Engineer: How does an antibody grip a surface where greasy helical side chains lie among charged residues and loops with exposed backbone? The target is the calponin-homology (CH) domain-containing protein from Neoptera, possibly just one domain of it.

Target sequence: MSASRRVDDLFEDLRDGHNLLSLLEVLSGEHLPREKGKMRFHMLQNAQMALDFLRYKKIKLVNIRAEDIVDGNPKLTLGLIWTIILHFQN

Starting antibody Fv: VH: QVQLVQSGAEVKKPGSSVKVSCKASGGSFRHTIHSWVRQAPGQGLEYLGWIAPFLGVLKYNEKFKGRVTITADKSTSTAYMELSSLRSEDTAVYYCARDFFETYEDFDFLQYWGQGTMVTVSS VL: DVVMTQSPLSLPVTLGQPASISCRSSQSVVDSYGDSDLYWFQQRPGQSPRRLIYKASKRDSGVPDRFSGSGSGTDFTLKISRVEAEDVGVYYCMQDDHYSDTFGQGTKLEIK

Co-folded model of the target and the binder:
């Protein structure tokens, strides 16, 4: 039985969009650019780029915005991760 | 049809621990949140925490200050809740509850409930 | 932490009459898309809780249409248009948003 991590730590890891973009690069095999700045504006842009990439891949995204990722909305962020896993594992 | 079957009633002494199991049948275990809620006699419902086993994440109600441990066994579709350092005020019925994530949408919360497990803490 | 406050805590009702239960949250439970993460549960005597209403106003499968939920932001209401004997029990509101999942204190519905 594997140890599980606190969901708040997962949200903190995802906030700036870098890990999300990296995950998508690994799963898709495509390069995704990102902003290197540390301000909220840069975090929102990275999160938005990830969402836009998913829409480009024709993955249906409803009710999730870049702010939800940066601010750590638990249900929307987990729903997004599950959607990514389901799409790319098939 | 989803069914949640919990382990049987327990009588415990102060300072000990209890571990309650919740086995699910029907539905997919992969897309689920397993939640734990308790109810002291004559009192309301109190949330303990939840686990999403396939994603490997969990959350606790911080009011319990690390006394609650929630785990799951994916191979048996079973979730567990352990409460340590038991006190008499921990006497309650402990419920597991489950919900399903749809793809990218918010999950519906606490759709299915187990039968409850009575835990009595007394000397 | 979000605090959920229900009123009344005890609600004696005559059969066939309407009932109304209020729930107030200390913080908005509306997400960034305008959906309220507010739930209503019924617990009949000796039974596990049962979900009635999700997302403030959506009735769960198998829930009679005499139950309805309304409200937004911090103020929410569960209404029963015509109380029946089977409606006896305790009703709880609950929010599940962000970092805290909390129940209201419960409202005990009784038949006069």
């Amino acid at each position: 039985m594997s140890a599980s991590r606190r969901v708040d730590d997962l949200f903190e890891d995802l906030r700036d969009g870098h890990n999300l973009l990296s995950l998508l690069e690994v799963l898709s095999g495509e390069h995704l650019p990102r902003e290197k700045g540390k301000m909220r504006f840069h975090m929102l842009q990275n999160a938005q780029m990830a969402l836009d990439f998913l829409r480009y891949k024709k993955i249906k995204l409803v009710n999730i915005r870049a702010e939800d990722i940066v601010d750590g909305n638990p249900k929307l962020t987990l729903g997004l991760i599950w959607t990514i896993i389901l799409h790319f594992q098939n | 049809q989803v069914q949640l079957v919990q382990s049987g009633a327990e009588v415990k002494k102060p300072g000990s621990s209890v571990k309650v199991s919740c086995k699910a049948s029907g539905g997919s275990f992969r897309h689920t949140i397993h939640s734990w809620v308790r109810q002291a006699p004559g009192q309301g419902l109190e949330y303990l925490g939840w686990i999403a086993p396939f994603l490997g994440v969990l959350k606790y109600n911080e009011k319990f200050k690390g006394r609650v441990t929630i785990t799951a066994d994916k191979s048996t579709s079973t979730a567990y809740m352990e409460l340590s350092s038991l006190r008499s005020e921990d006497t309650a019925v402990y419920y597991c509850a489950r919900d399903f994530f749809e793809t990218y949408e918010d999950f519906d919360f606490l759709q299915y409930w187990g039968q409850g497990t009575m835990v009595t803490v007394s000397s | 932490d979000v605090v959920m406050t229900q009123s009344p805590l005890s609600l004696p009702v005559t059969l066939g009459q309407p009932a109304s239960i209020s729930c107030r949250s200390s913080q908005s439970v509306v997400d960034s898309y305008g959906d309220s993460d507010l739930y209503w549960f019924q617990q009949r005597p000796g039974q596990s809780p049962r979900r009635l209403i999700y997302k403030a106003s959506k009735r769960d499968s198998g829930v009679p249409d005499r139950f309805s939920g309304s409200g937004s932001g911090t103020d929410f209401t569960l209404k029963i248009s015509r109380v029946e004997a089977e409606d006896v029990g305790v009703y709880y509101c609950m929010q599940d948003d962000h970092y805290s999942d909390t129940f209201g204190q419960g409202t005990k519905l009784e038949i006069k």

Analyst: Every structure and binding outcome here is a model's prediction, not a measurement. Numbering is sequential along each chain. Binder residues carry VH or VL, and unlabelled residues belong to the target.

Engineer: VL Tyr99, in CDR-L3, rests against Asp8 and Phe11. Does VL Tyr99→Phe improve binding?

Analyst: Yes, a predicted improvement, and it becomes the incumbent, the design to beat. The ring now meets Pro74, Lys75 and Leu78, while VH Phe107 reaches Gly79. Shedding the hydroxyl probably lets the ring settle into a largely nonpolar patch.

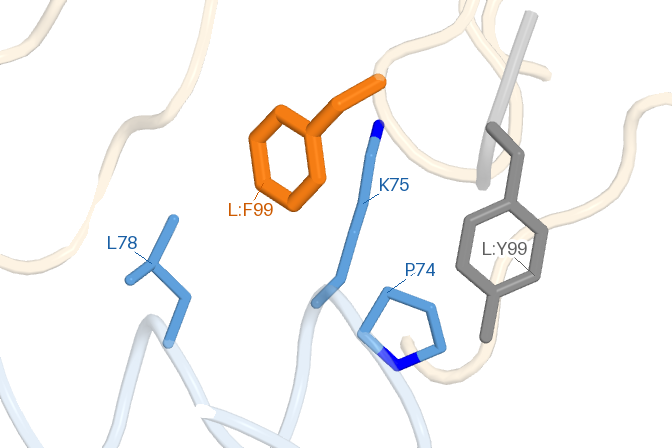
VL Tyr99→Phe by target Pro74, Lys75 and Leu78, with the old binder overlaid on the new pose, the old side chain gray, the new orange and the target blue. The close-ups each come from a single predicted structure, whose polar contacts are dashed; some don't hold up in repeat predictions, and the text doesn't count them.

Engineer: VH Phe29, in CDR-H1, has no lasting target contact. Is VH Phe29→Leu a good idea or a bad one?

Analyst: Neither, really. Predicted binding holds steady, and the incumbent stays. Leucine also stays clear of the target, which may explain the tolerance, although VH Phe107 loses Gly79.

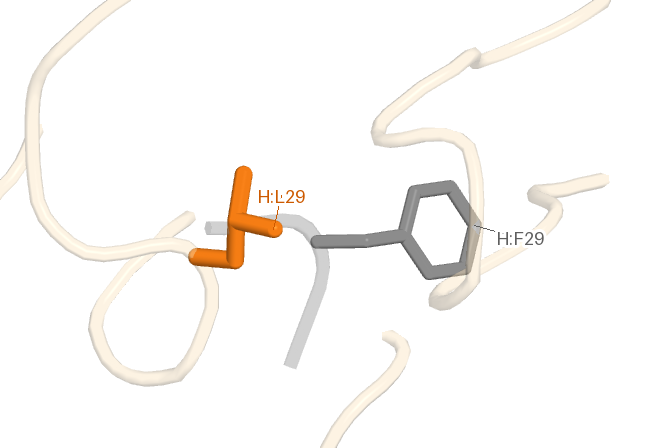
VH Phe29→Leu, with no target residue near enough to draw.

Engineer: VH Leu58, in CDR-H2, lies along Ser4, Arg5 and Arg6, with backbone hydrogen bonds to Arg5 and Val7. Does VH Leu58→Asp impair binding?

Analyst: Yes, it is predicted to. Aspartate keeps the backbone pairing, hydrogen-bonds to Ser4 and forms a salt bridge with Arg6, but VH Glu62 loses its own bridge to Arg6. Trading bridges probably fails to repay the loss of leucine's nonpolar surface.

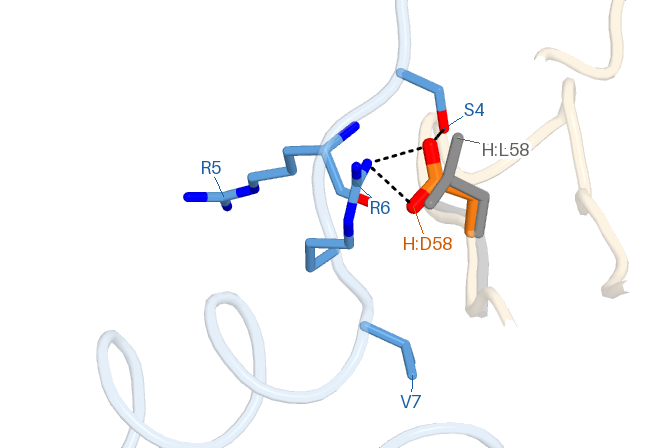
VH Leu58→Asp beside target Ser4, Arg5, Arg6 and Val7.

Engineer: Next door, VH Lys59 touches Val7 and makes a salt bridge with Asp8. Is VH Lys59→Ile an improvement?

Analyst: No, a large predicted regression. The antibody can no longer be placed with confidence. Isoleucine cannot pair with Asp8, which suggests that the charge matters.

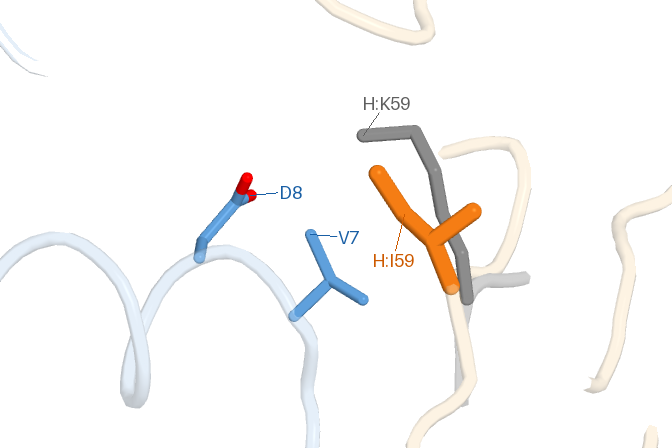
VH Lys59→Ile with target Val7 and Asp8.

Engineer: Back to VH Leu58, running along Ser4 through Val7. VH Leu58→Val: good idea or bad?

Analyst: Bad; predicted binding drops sharply, and no reliable bound arrangement emerges. Being nonpolar is apparently not enough. Valine is shorter than leucine and, unlike leucine or aspartate, branches right beside the backbone, which may spoil the fit.

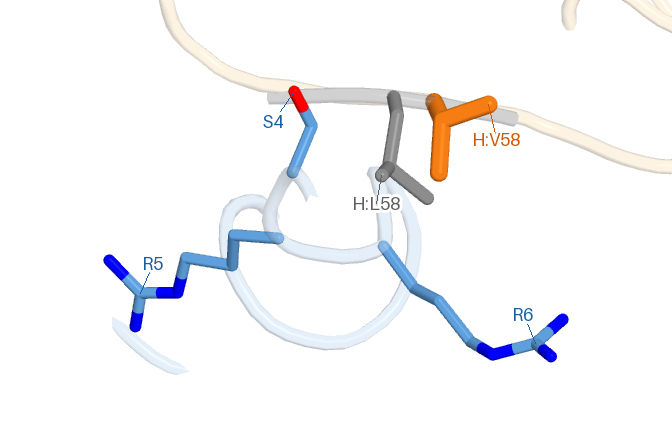
VH Leu58→Val with target Ser4, Arg5 and Arg6.

Engineer: VH Val57, also in CDR-H2, nestles against Val7 and Leu10. Is binding impaired by VH Val57→Asp?

Analyst: Yes, severely in the prediction, with no trustworthy pose to inspect. Burying a carboxylate against those nonpolar side chains is probably too costly.

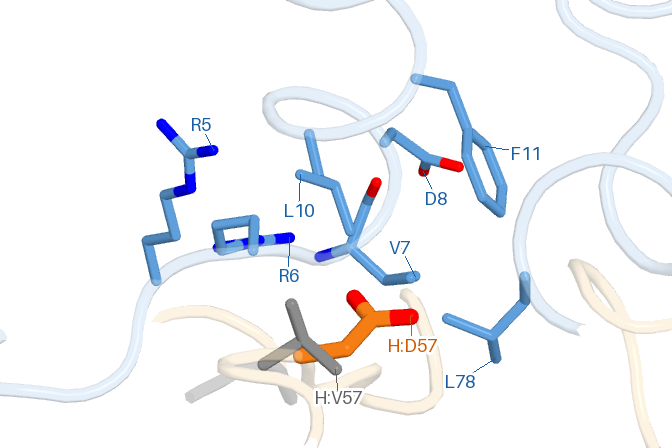
VH Val57→Asp overlaid on the earlier pose, near target residues including Val7, Asp8, Leu10 and Leu78.

Engineer: In the incumbent, VH Tyr104 of CDR-H3 leans on Trp82 and Leu86. Does VH Tyr104→His improve things?

Analyst: No, modelled binding is neither better nor worse, so tyrosine stays. Histidine only grazes Trp82, suggesting that the tyrosine's packing there contributes little.

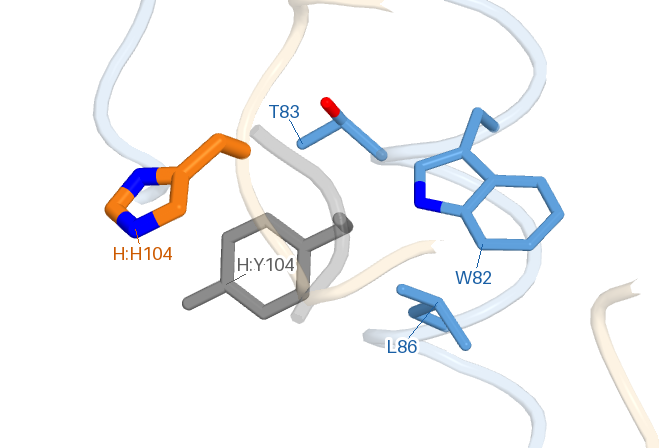
VH Tyr104→His near target Trp82, Thr83 and Leu86.

Engineer: VL Phe99 sits against Pro74, Lys75 and Leu78. Is VL Phe99→Val a good idea?

Analyst: A bad one; computed binding drops. Valine touches Phe11 and Pro74, and VH Trp50 picks up Leu78, but VH Phe107 loses Leu78 and Gly79. The smaller side chain probably underfills the patch.

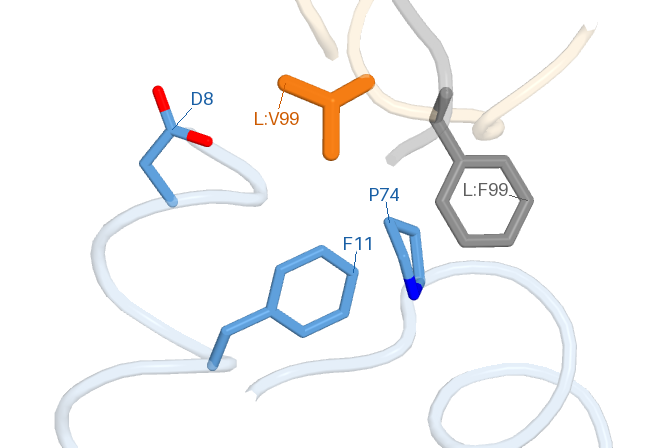
VL Phe99→Val by target Asp8, Phe11 and Pro74, with the old binder overlaid on the new pose.

Engineer: VH His31, in CDR-H1, contacts Trp82 and Leu86. Does VH His31→Asn impair binding?

Analyst: Not at all; predicted binding is enhanced, and the change joins the incumbent. Asparagine keeps only Trp82. Elsewhere, VL Tyr33 meets Lys75, and VL Lys55 no longer sits close to that like charge. Reduced repulsion may help, though the local contacts don't explain the gain.

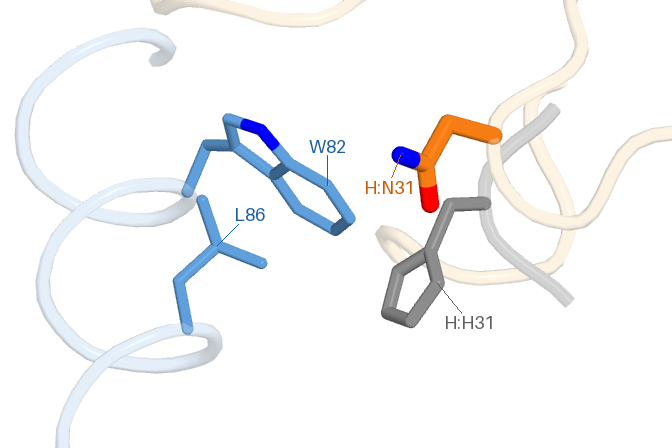
VH His31→Asn beside target Trp82 and Leu86.

Engineer: VL Phe99 now touches Phe11 as well as Pro74, Lys75 and Leu78. Is VL Phe99→Leu an improvement?

Analyst: No, a predicted regression. Leucine keeps all but Phe11. VL Tyr33 shifts from Lys75 to Asn63, and VL Asp31 loses its salt bridge with Lys75. Taken with tyrosine and valine, this suggests a preference for an aromatic ring without a polar tip.

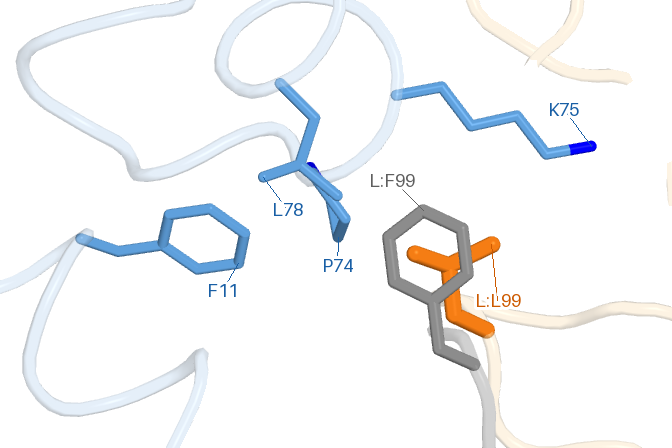
VL Phe99→Leu among target Phe11, Pro74, Lys75 and Leu78.

Engineer: Its neighbor VL His98 rests on Pro74. VL His98→Asp: good idea or bad?

Analyst: Neither. Expected binding holds steady, and histidine stays. Aspartate still meets Pro74, so that contact seems not to need a ring. VL Tyr33 gains Asn63 while VL Phe99 loses Phe11.

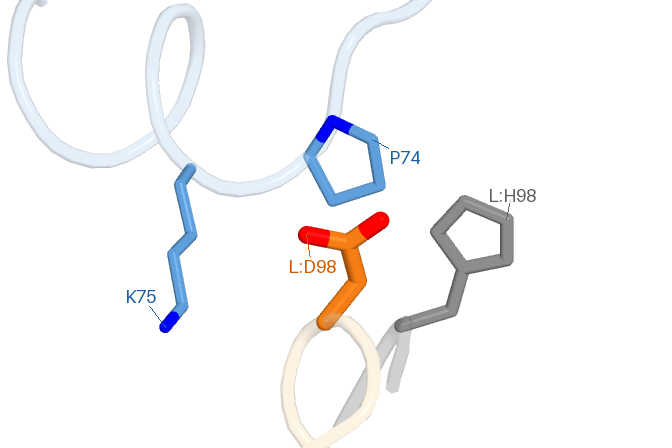
VL His98→Asp beside target Pro74 and Lys75.

Engineer: VL Asp96, in the same loop, forms a salt bridge with Lys75. Is binding impaired by VL Asp96→Ser?

Analyst: No, it's predicted to be preserved, and the incumbent stands. Serine makes no stable contact, and VL Lys55 again approaches Lys75. This bridge appears dispensable, perhaps because other acidic VL residues lie nearby.

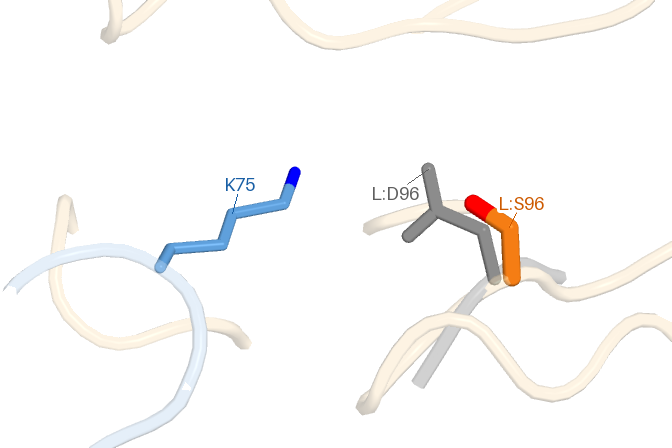
VL Asp96→Ser with target Lys75.

Engineer: VH Thr103, in CDR-H3, has no consistent contact with the target. Does VH Thr103→Gly improve binding?

Analyst: Yes, a computed improvement, and it is carried forward. Glycine makes no steady contact either, but VH Arg30 gains a backbone hydrogen bond to Trp82 and touches Leu86, and VH Ile33 meets Trp82. Meanwhile VH Asn31 leaves Trp82, VH Ile51 leaves Ser4 and VH Tyr104 leaves Gly79. Glycine's backbone freedom may let the loops reseat around the tryptophan.

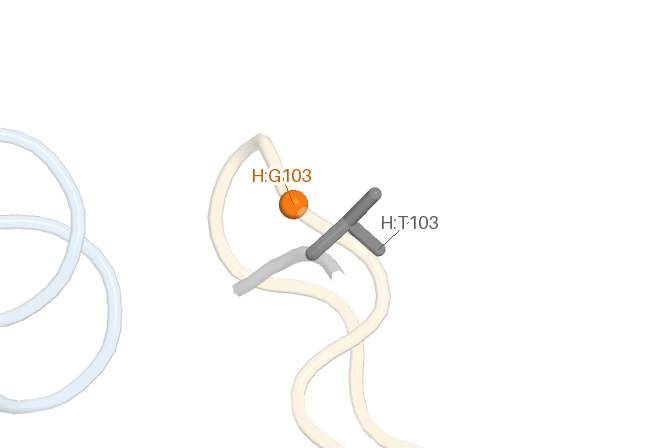
VH Thr103→Gly, with no target residue within drawing range.

Engineer: VH Gly56, in CDR-H2, hydrogen-bonds backbone to backbone with Arg5. Is VH Gly56→Asp a good idea?

Analyst: A bad one; predicted binding falls steeply. That bond survives, but VH Arg30 loses its bond to Trp82, VH Glu105 leaves Leu76, and VH Tyr104 moves from Lys60 to Ile64. New packing, such as VH Val57 on Leu10, doesn't compensate. The turn may need a backbone shape that glycine adopts most easily.

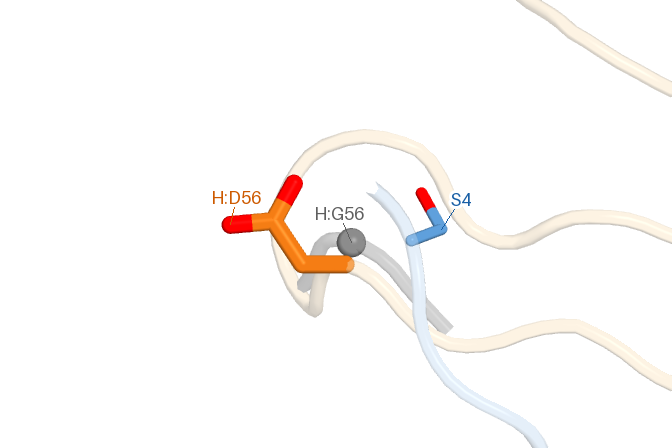
VH Gly56→Asp near target Ser4.

Engineer: VH Phe101, in CDR-H3, spans Gly79, Trp82 and Leu86. Does VH Phe101→Ile impair binding?

Analyst: Yes, modelled binding is impaired. Isoleucine reaches only Trp82, and VH Arg30 and VH Ile33 lose their hold on that helix, although VH Asn31, VH Ile51 and VH Val57 regain contacts. The broad ring probably bridges successive helical turns better.

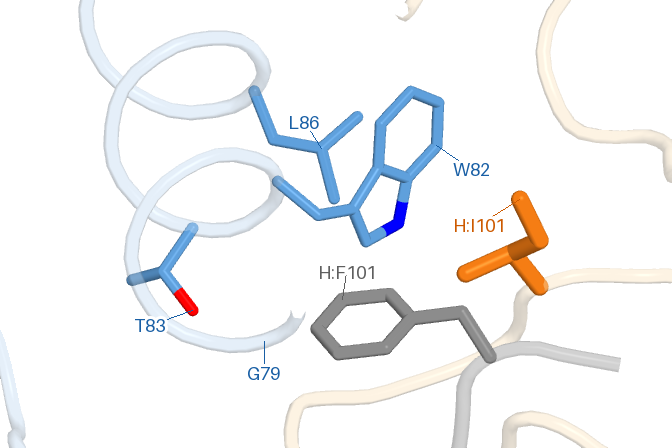
VH Phe101→Ile against target Gly79, Trp82, Thr83 and Leu86.

Engineer: VL Asp97, in CDR-L3, makes no persistent target contact. Is VL Asp97→Leu an improvement?

Analyst: No, a large predicted regression. Leucine doesn't engage the target either. VH Tyr104 trades Lys60 for Ile64, Leu76 and Gly79, VH Glu105 loses Leu76, and VH Arg30 loses its bond to Trp82. No direct contact explains the drop; aspartate may support the loop's shape.

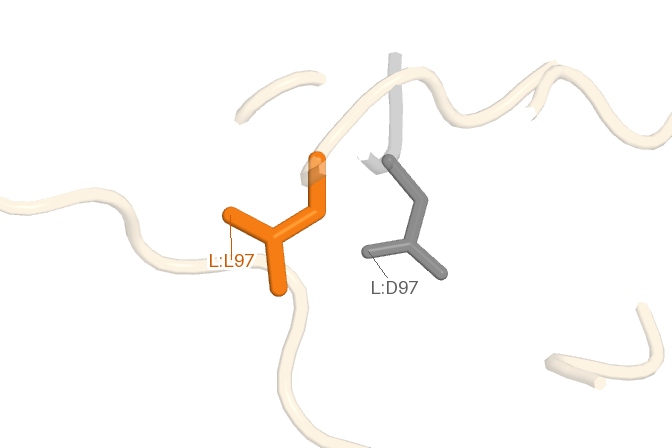
VL Asp97→Leu, with no target residue close enough to show.

Engineer: Which design comes out best?

Analyst: The one combining VL Tyr99→Phe, VH His31→Asn and VH Thr103→Gly. It is predicted to bind far better than the start, with a confidently modelled interface.

Final sequence: VH: QVQLVQSGAEVKKPGSSVKVSCKASGGSFRNTIHSWVRQAPGQGLEYLGWIAPFLGVLKYNEKFKGRVTITADKSTSTAYMELSSLRSEDTAVYYCARDFFEGYEDFDFLQYWGQGTMVTVSS VL: DVVMTQSPLSLPVTLGQPASISCRSSQSVVDSYGDSDLYWFQQRPGQSPRRLIYKASKRDSGVPDRFSGSGSGTDFTLKISRVEAEDVGVYYCMQDDHFSDTFGQGTKLEIK

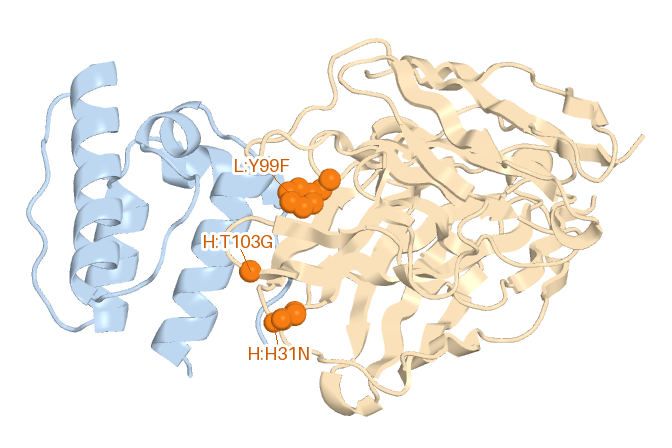
The whole final complex, with the target pale blue, the binder pale orange and side chains that differ from the start as orange spheres.

Engineer: So what does this target want from a binder?

Analyst: The predictions favor a CDR-H2 that pairs its backbone with Arg5 and Val7. That segment does best with VH Gly56 at the turn, nonpolar VH Val57 against Val7, VH Leu58 along the target's loop, and positive VH Lys59 facing Asp8.

On the helical face, they favor plain aromatic rings: VL Phe99 against Pro74, Lys75 and Leu78, and VH Phe101 across Gly79, Trp82 and Leu86. VH Asn31, VH Gly103 and VL Asp97 are also preferred, probably for indirect effects, so a residue without target contacts is not automatically free to change.

They argue against aspartate at VH 56 through 58, valine at VH 58, nonpolar replacements for VH Lys59 or VL Asp97, a hydroxyl on VL Phe99, and aliphatic substitutes for either ring.